Mutating a minibinder against a VOC domain-containing protein

The target was a VOC domain-containing protein, and the sequence used may represent just one domain of it.

Target sequence: MSVLFRVELYAKDIKKSLTFYQDIVGLELFGRNEQCLRFNYDCFSLLVTSEAVLDDDHYFNSRAKSDVKGNGFELIVVVDRLEEVYQRCLDHDLLIEEEVETYPWGMRGFKVADPDGYFIRITSE

Starting binder, 63 residues: MPRISPEETEAAIRELEEKAAKAKSRKEFIDIANAYFDYLSKYANYDKYEFFDLVDELYEALQ

Predicted starting complex, target first:
Amino acid sequence: MSVLFRVELYAKDIKKSLTFYQDIVGLELFGRNEQCLRFNYDCFSLLVTSEAVLDDDHYFNSRAKSDVKGNGFELIVVVDRLEEVYQRCLDHDLLIEEEVETYPWGMRGFKVADPDGYFIRITSE
Amino acid sequence: MPRISPEETEAAIRELEEKAAKAKSRKEFIDIANAYFDYLSKYANYDKYEFFDLVDELYEALQ
């Protein structure tokens, strides 16, 4: 068994998604075609799919193309070099939704939104 | 662009399997898989989740 978990996000422009997840956050791109990106391999894959693939009558069309995406969840990404990711966010003019803070247990983190408004929490180990 | 037949789809999958088995690096494997992902999704309307399952099996066999 190579994959236990897949999360699929729908995006308006997967080229912007690629920049965000690969170049800014640092995830490994494991697969792609013209309409879908796949990050990571082993027990978790993040899929980012162009929302344009959904027909008007697709059951998920209205939710996938909503102006407010990702209600009720956030992705938490643990990185080696938190400050470098933070600086890359600033260099790309991303809005920092929650500034860096140190939690009582010592972990540090901040929050940004991806290009489609999905909330991503970037944390240290 | 005209879609390929089921027989042509199966031939493309066998080609993928043969080339992937010879991949000498993770990058080479990914490049091969992505080329067939584009081709099969465009010309065979191949289900991407089935494709990802196939790619996972092929990559695991190389480990």

The site lay mostly on target strands, which presented nonpolar Phe30 and Leu47 among charged Arg6, Glu8, Arg32 and Arg38, with loops adding Glu28, Glu34 and the N-terminus. The binder met this surface with its second and third helices. All structures and binding changes described here were computed predictions, not measurements.

The F37S and D38L double mutant showed poorer predicted binding than the starting design, which remained the reference, meaning the best design so far and the parent of the next mutant. Binder Phe37 had rested against target Arg32 and Asn33, whereas serine offered a hydrogen bond to the Arg32 backbone. Leucine at binder position 38 touched target Asn33 and Glu34 but gave up aspartate's bond to the Glu34 backbone. Either exchange could have caused the decline.

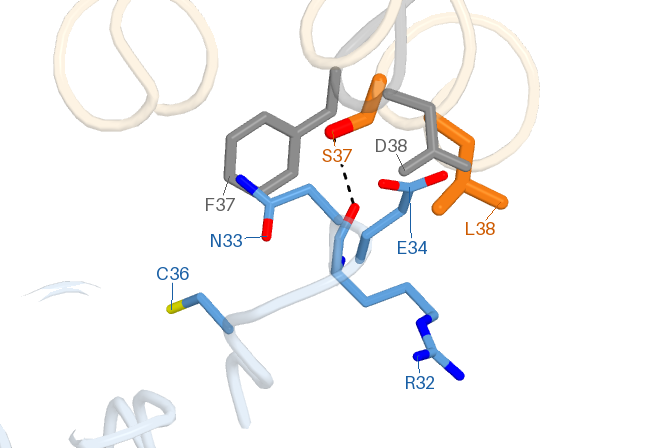
F37S and D38L are shown near target Arg32, Asn33 and Glu34, with old side chains gray, new ones orange and target residues blue. Only one of the repeated predictions is pictured each time, with dashes for its possible hydrogen bonds; the text goes by what most predictions agree on, which may be fewer bonds.

When Y49W was made in helix 3, predicted binding went down. Binder Tyr49 had formed a hydrogen bond with target Glu8, and the tryptophan could not be placed reliably. Its larger ring, which lacks the hydroxyl, may have suited this polar spot less well.

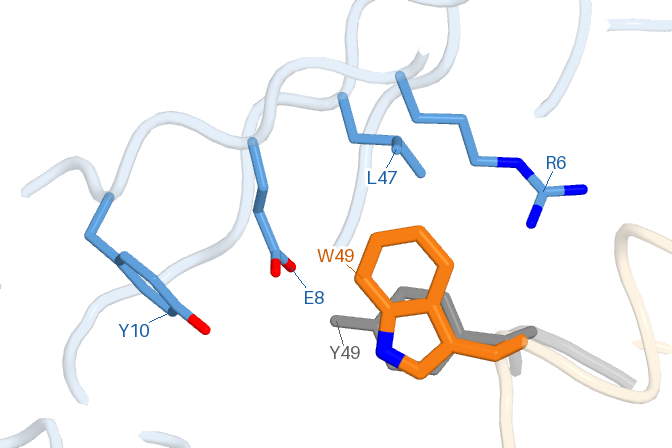
Y49W is shown with target Arg6, Glu8, Tyr10 and Leu47.

When the binder took on E60K, its modelled engagement was about the same, and the reference stood. Binder Glu60, in helix 3, had only grazed target Met1, Ser2 and Tyr41, and lysine just brushed Ser2. Such light contact probably made the charge reversal tolerable.

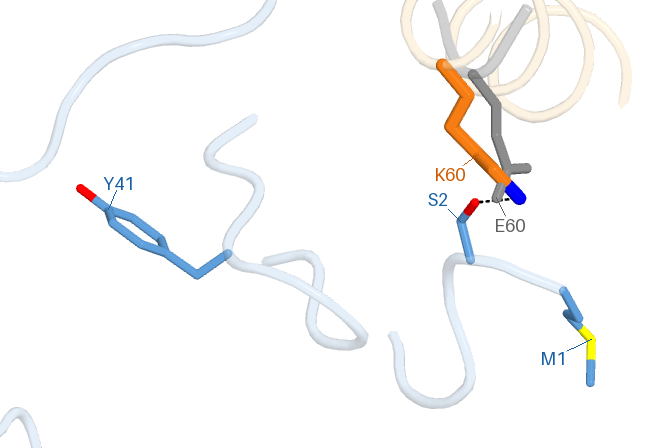
E60K is shown with target Met1, Ser2 and Tyr41.

The predicted effect of K19E was neutral, so it was not kept. Neither lysine nor glutamate at this helix 1 position made lasting contact with the target.

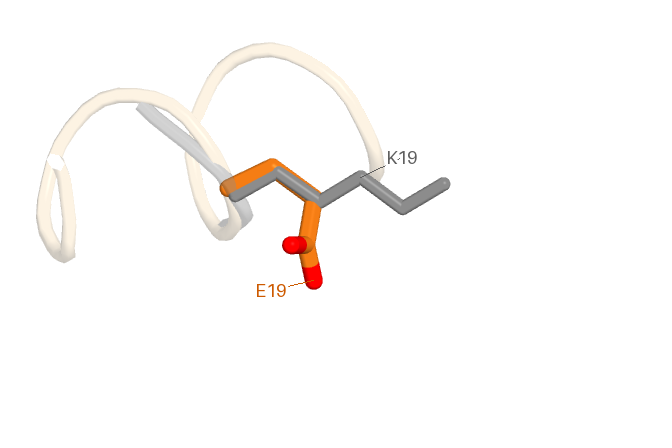
K19E is shown with no target residue close enough to draw.

The D56W mutant was predicted to perform far worse than the reference. From helix 3, binder Asp56 had formed salt bridges with target Arg6 and Arg38 and leaned on Tyr41. The mutant's placement was uncertain, but a bulky neutral ring cannot balance two arginines as a carboxylate can, which likely explained the loss.

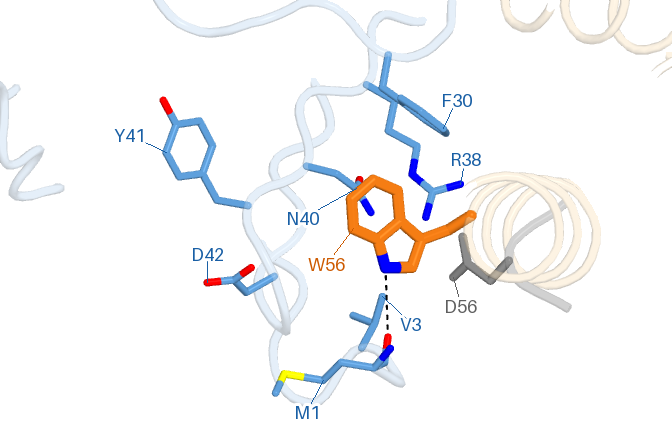
D56W is shown with target Val3, Phe30, Arg38, Asn40 and Tyr41.

The I30V and A33Q double mutant, in helix 2, showed better predicted binding and became the reference. Valine kept isoleucine's contact with target Phe30, while glutamine reached that residue's backbone with a hydrogen bond where alanine had made no steady contact. Binder Phe29 also met target Phe30, and binder Arg26 gained bonds to the backbone of target Glu28 and Leu29, although helix 3 lost packing against target Arg6 and Tyr41. The glutamine bond was a plausible contributor, but neither mutation was tested alone.

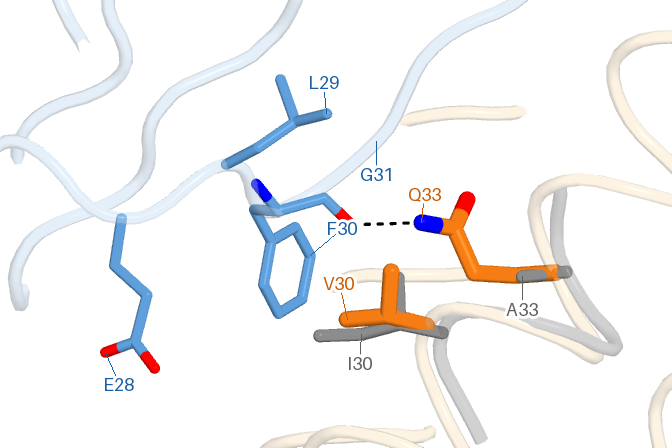
I30V and A33Q are shown with target Glu28, Leu29, Phe30 and Gly31.

With V55I added in helix 3, predicted binding went up, and this mutant became the reference. Both valine and isoleucine lay against target Phe30, so no new partner explained the gain. The extra carbon may have filled the space beside the ring more snugly.

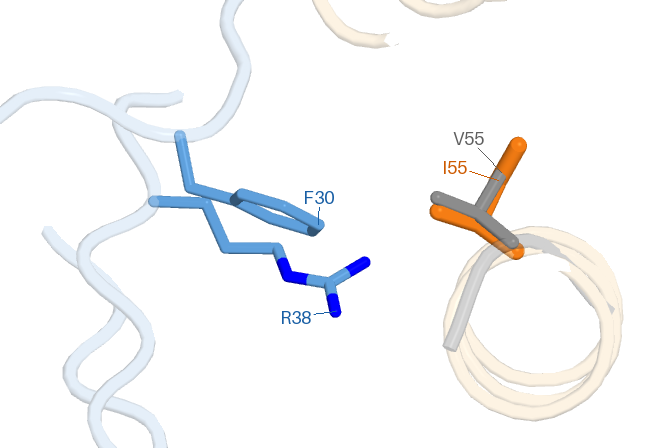
V55I is shown with target Phe30 and Arg38.

When the binder took on V30P and E60D, its modelled engagement was severely impaired. Binder Val30 had touched target Phe30, and in this reference binder Glu60 lay against target Met1 and hydrogen-bonded to Ser2. Neither replacement could be positioned with confidence. Proline lacks the backbone NH that a helix uses for hydrogen bonding, so distortion of helix 2 was a reasonable suspicion, though this pair could not establish it.

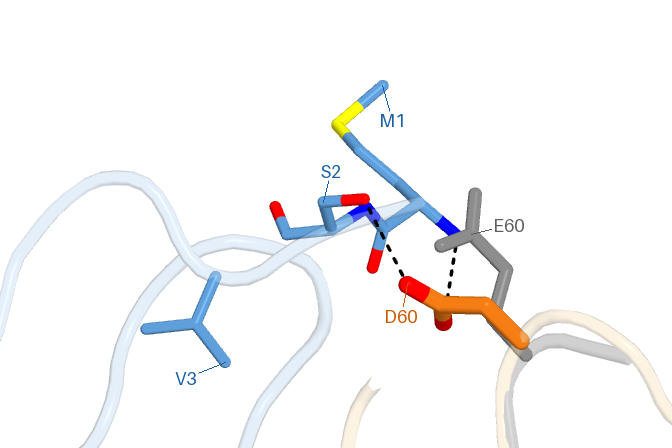
E60D is shown with target Met1, Ser2 and Val3.

The effect of R26T on predicted binding was negative. Binder Arg26, in helix 2, had made a salt bridge with target Glu28, bonded to the backbone of Glu28 and Leu29, and lain against Glu28 and Phe30. Threonine held none of these contacts, presumably because it was short and uncharged.

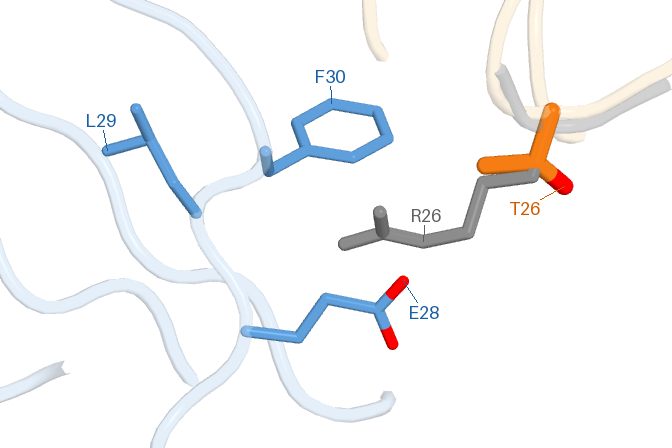
R26T is shown with target Glu28, Leu29 and Phe30.

Against the target, the F52I mutant was predicted to fare worse than the reference. Binder Phe52, in helix 3, had nestled against target Arg38 and Leu47. Isoleucine kept both partners and added Arg6, so these contacts did not explain the decline. A flat ring may have fitted against the arginine and leucine better than a branched chain did.

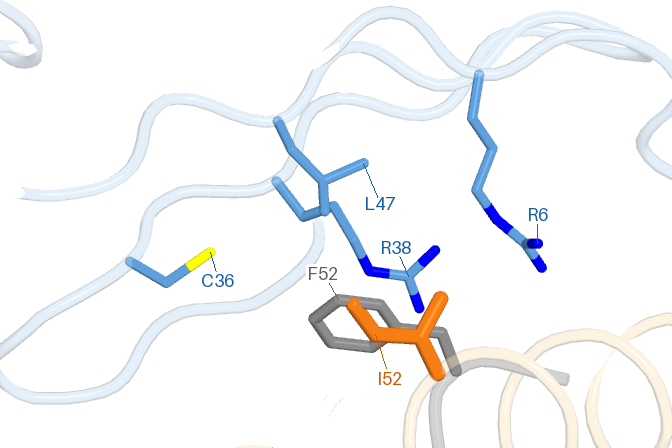
F52I is shown with target Arg6, Cys36, Arg38 and Leu47.

The N34Q mutant showed far poorer predicted binding. Binder Asn34, in helix 2, had fitted against target Gly31 and Arg32 while hydrogen-bonding to the Arg32 backbone. Glutamine retained the Arg32 interactions but lost Gly31, and binder Phe37 lost a contact with target Cys36. These changes looked small for so large a drop. Perhaps the added methylene could not be accommodated where the helix ran close to the target strand.

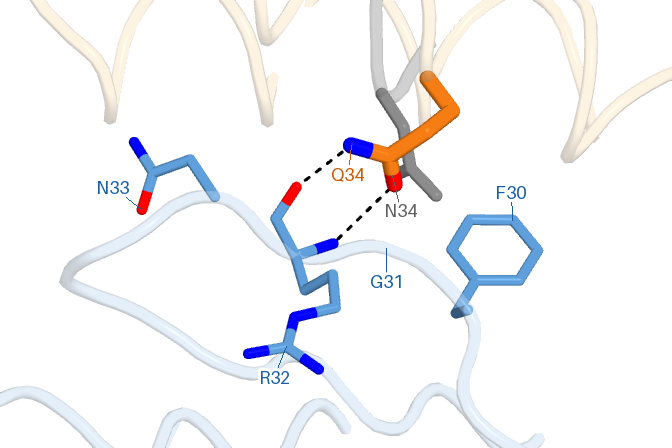
N34Q is shown with target Phe30, Gly31, Arg32 and Asn33.

When D53N and E60D were made together in helix 3, predicted binding stayed put, and neither was kept. Binder position 53 traded a salt bridge with target Arg6 for a hydrogen bond. Binder position 60 still touched target Met1, with its hydrogen bond moving from Ser2 to the Met1 backbone. The tolerance of E60D here strengthened the suspicion that proline had caused the earlier loss.

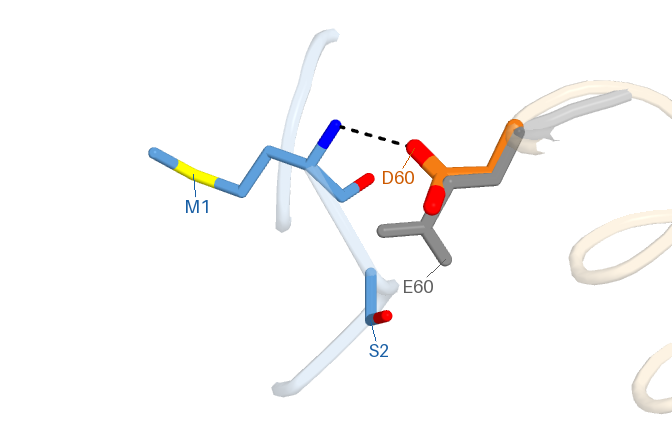
E60D is shown with target Met1 and Ser2.

With K27E in the binder, modelled engagement was preserved, and the reference was unchanged. Although position 27 sat next to binder Arg26 in helix 2, neither lysine nor glutamate there engaged the target consistently. Successive residues in a helix point in quite different directions, so neighbors can have very different roles.

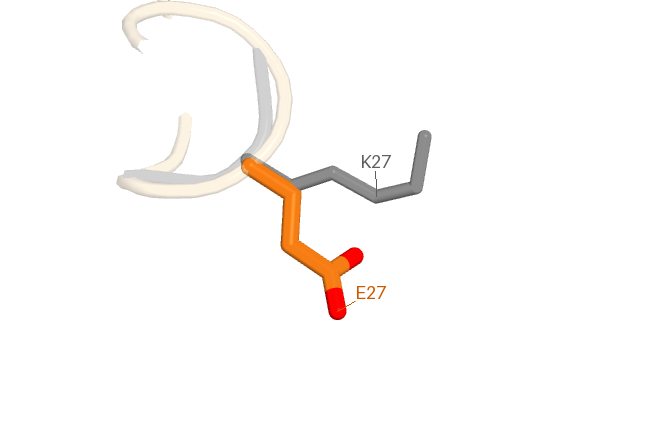
K27E is shown with no target residue near enough to include.

The predicted effect of F37W was positive, and the mutation was carried into a new reference. Binder Phe37 had covered target Arg32, Asn33 and Cys36. Tryptophan kept these and extended to Gly31 and Arg38, although binder Ser41 lost its hydrogen bond to target Asn33. The broader ring probably helped by burying more of the strand surface, including the space left open by glycine.

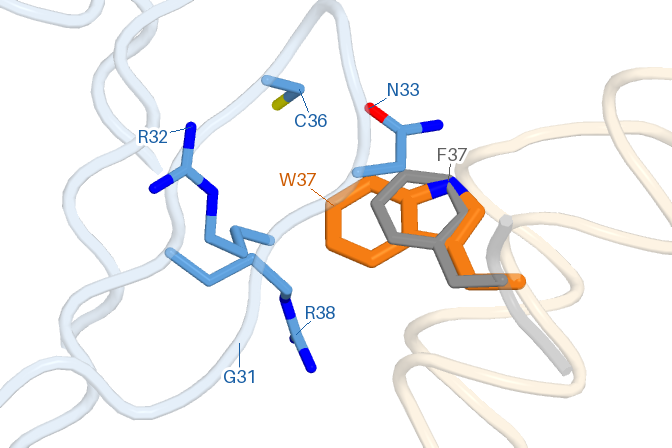
F37W is shown with target Gly31, Arg32, Asn33, Cys36 and Arg38.

The W37N mutant performed far worse than this reference in the predictions. Asparagine had no dependable placement where tryptophan had spread across the target strands. Together with the earlier serine-containing mutant, this suggested that a small polar side chain could not stand in for a large aromatic one here.

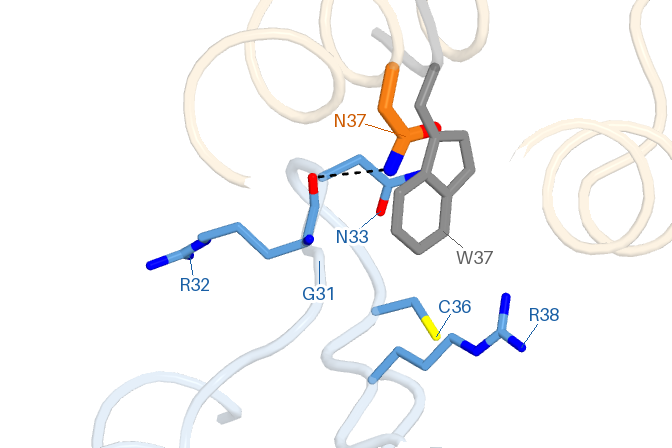
W37N is shown with target Gly31, Arg32, Asn33, Cys36 and Arg38.

The R26F mutant showed poorer predicted binding. Phenylalanine still lay against target Glu28 and Phe30 but lacked arginine's salt bridge to Glu28 and bond to the Leu29 backbone. Among other shifts, binder Phe29 lost touch with target Phe30. Since both threonine and phenylalanine fell short, the position seemed to need charge and hydrogen bonding as well as size.

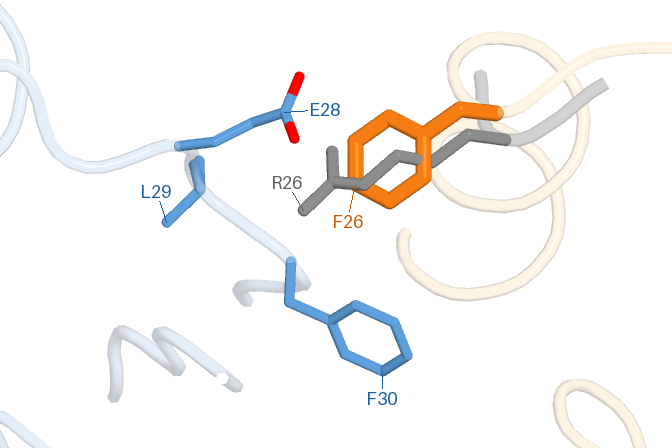
R26F is shown with target Glu28, Leu29 and Phe30.

When M1R and D53N were made together, predicted binding held about level, and neither was adopted. Binder position 1, in a loop, had no stable target contact before or after. Binder Asn53 again replaced the salt bridge to target Arg6 with a hydrogen bond, suggesting that a neutral polar partner sufficed there.

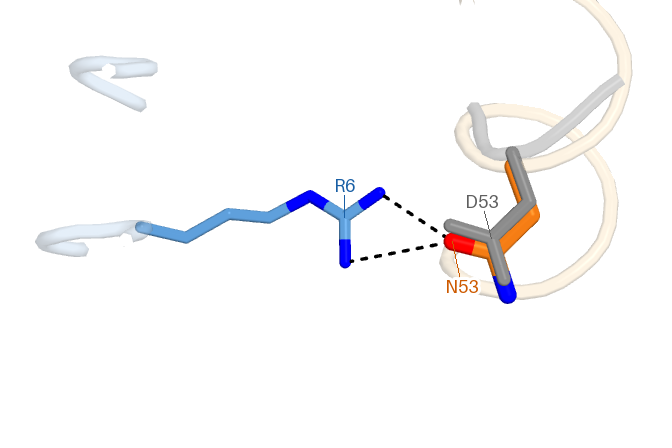
D53N is shown with target Arg6.

When the binder took on E17K, its expected engagement was preserved, and the reference stood. Neither side chain at this helix 1 position held on to the target, which probably explained the indifference to charge.

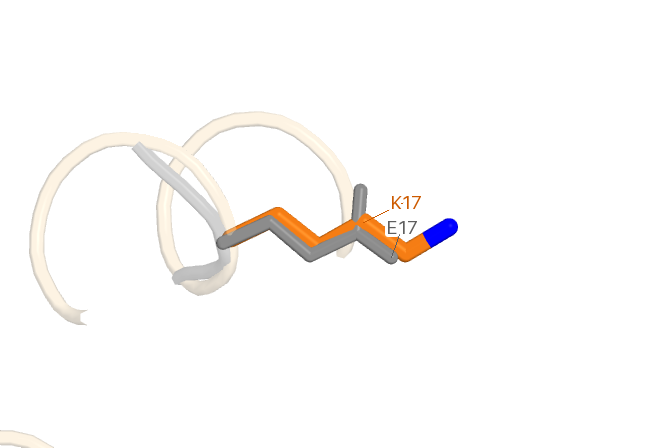
E17K is shown with no target residue within drawing range.

The best design overall carried I30V, A33Q, V55I and F37W. It was predicted to bind far better than the starting design, and its interface was modelled with confidence.

Final binder: MPRISPEETEAAIRELEEKAAKAKSRKEFVDIQNAYWDYLSKYANYDKYEFFDLIDELYEALQ

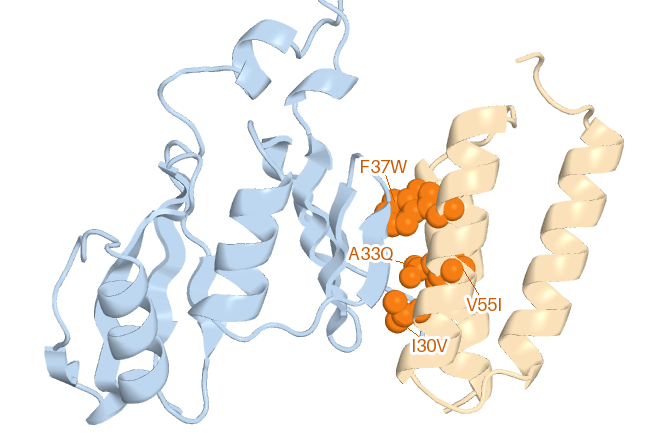
The final complex is shown with the target pale blue, the binder pale orange and side chains that differ from the start as orange spheres.

The predictions favored a binder that surrounded target Phe30 with hydrophobic side chains, here Phe29, Val30, Ile55 and Tyr59, and laid aromatic rings on the strands, with tryptophan at position 37 and phenylalanine at 52. They also favored amides that reached the target backbone, as binder Gln33 and Asn34 did, with the shorter asparagine strongly preferred at 34. Among the other polar contacts, the best supported were binder Arg26 with target Glu28, binder Asp56 with target Arg6 and Arg38, and binder Tyr49 with target Glu8.

Charge reversals at binder positions 17, 19, 27 and 60 made little predicted difference, and position 53 accepted asparagine. The predictions argued against small polar residues at 37, tryptophan at 49 or 56, isoleucine at 52, glutamine at 34, uncharged replacements at 26 and, probably, proline within helix 2.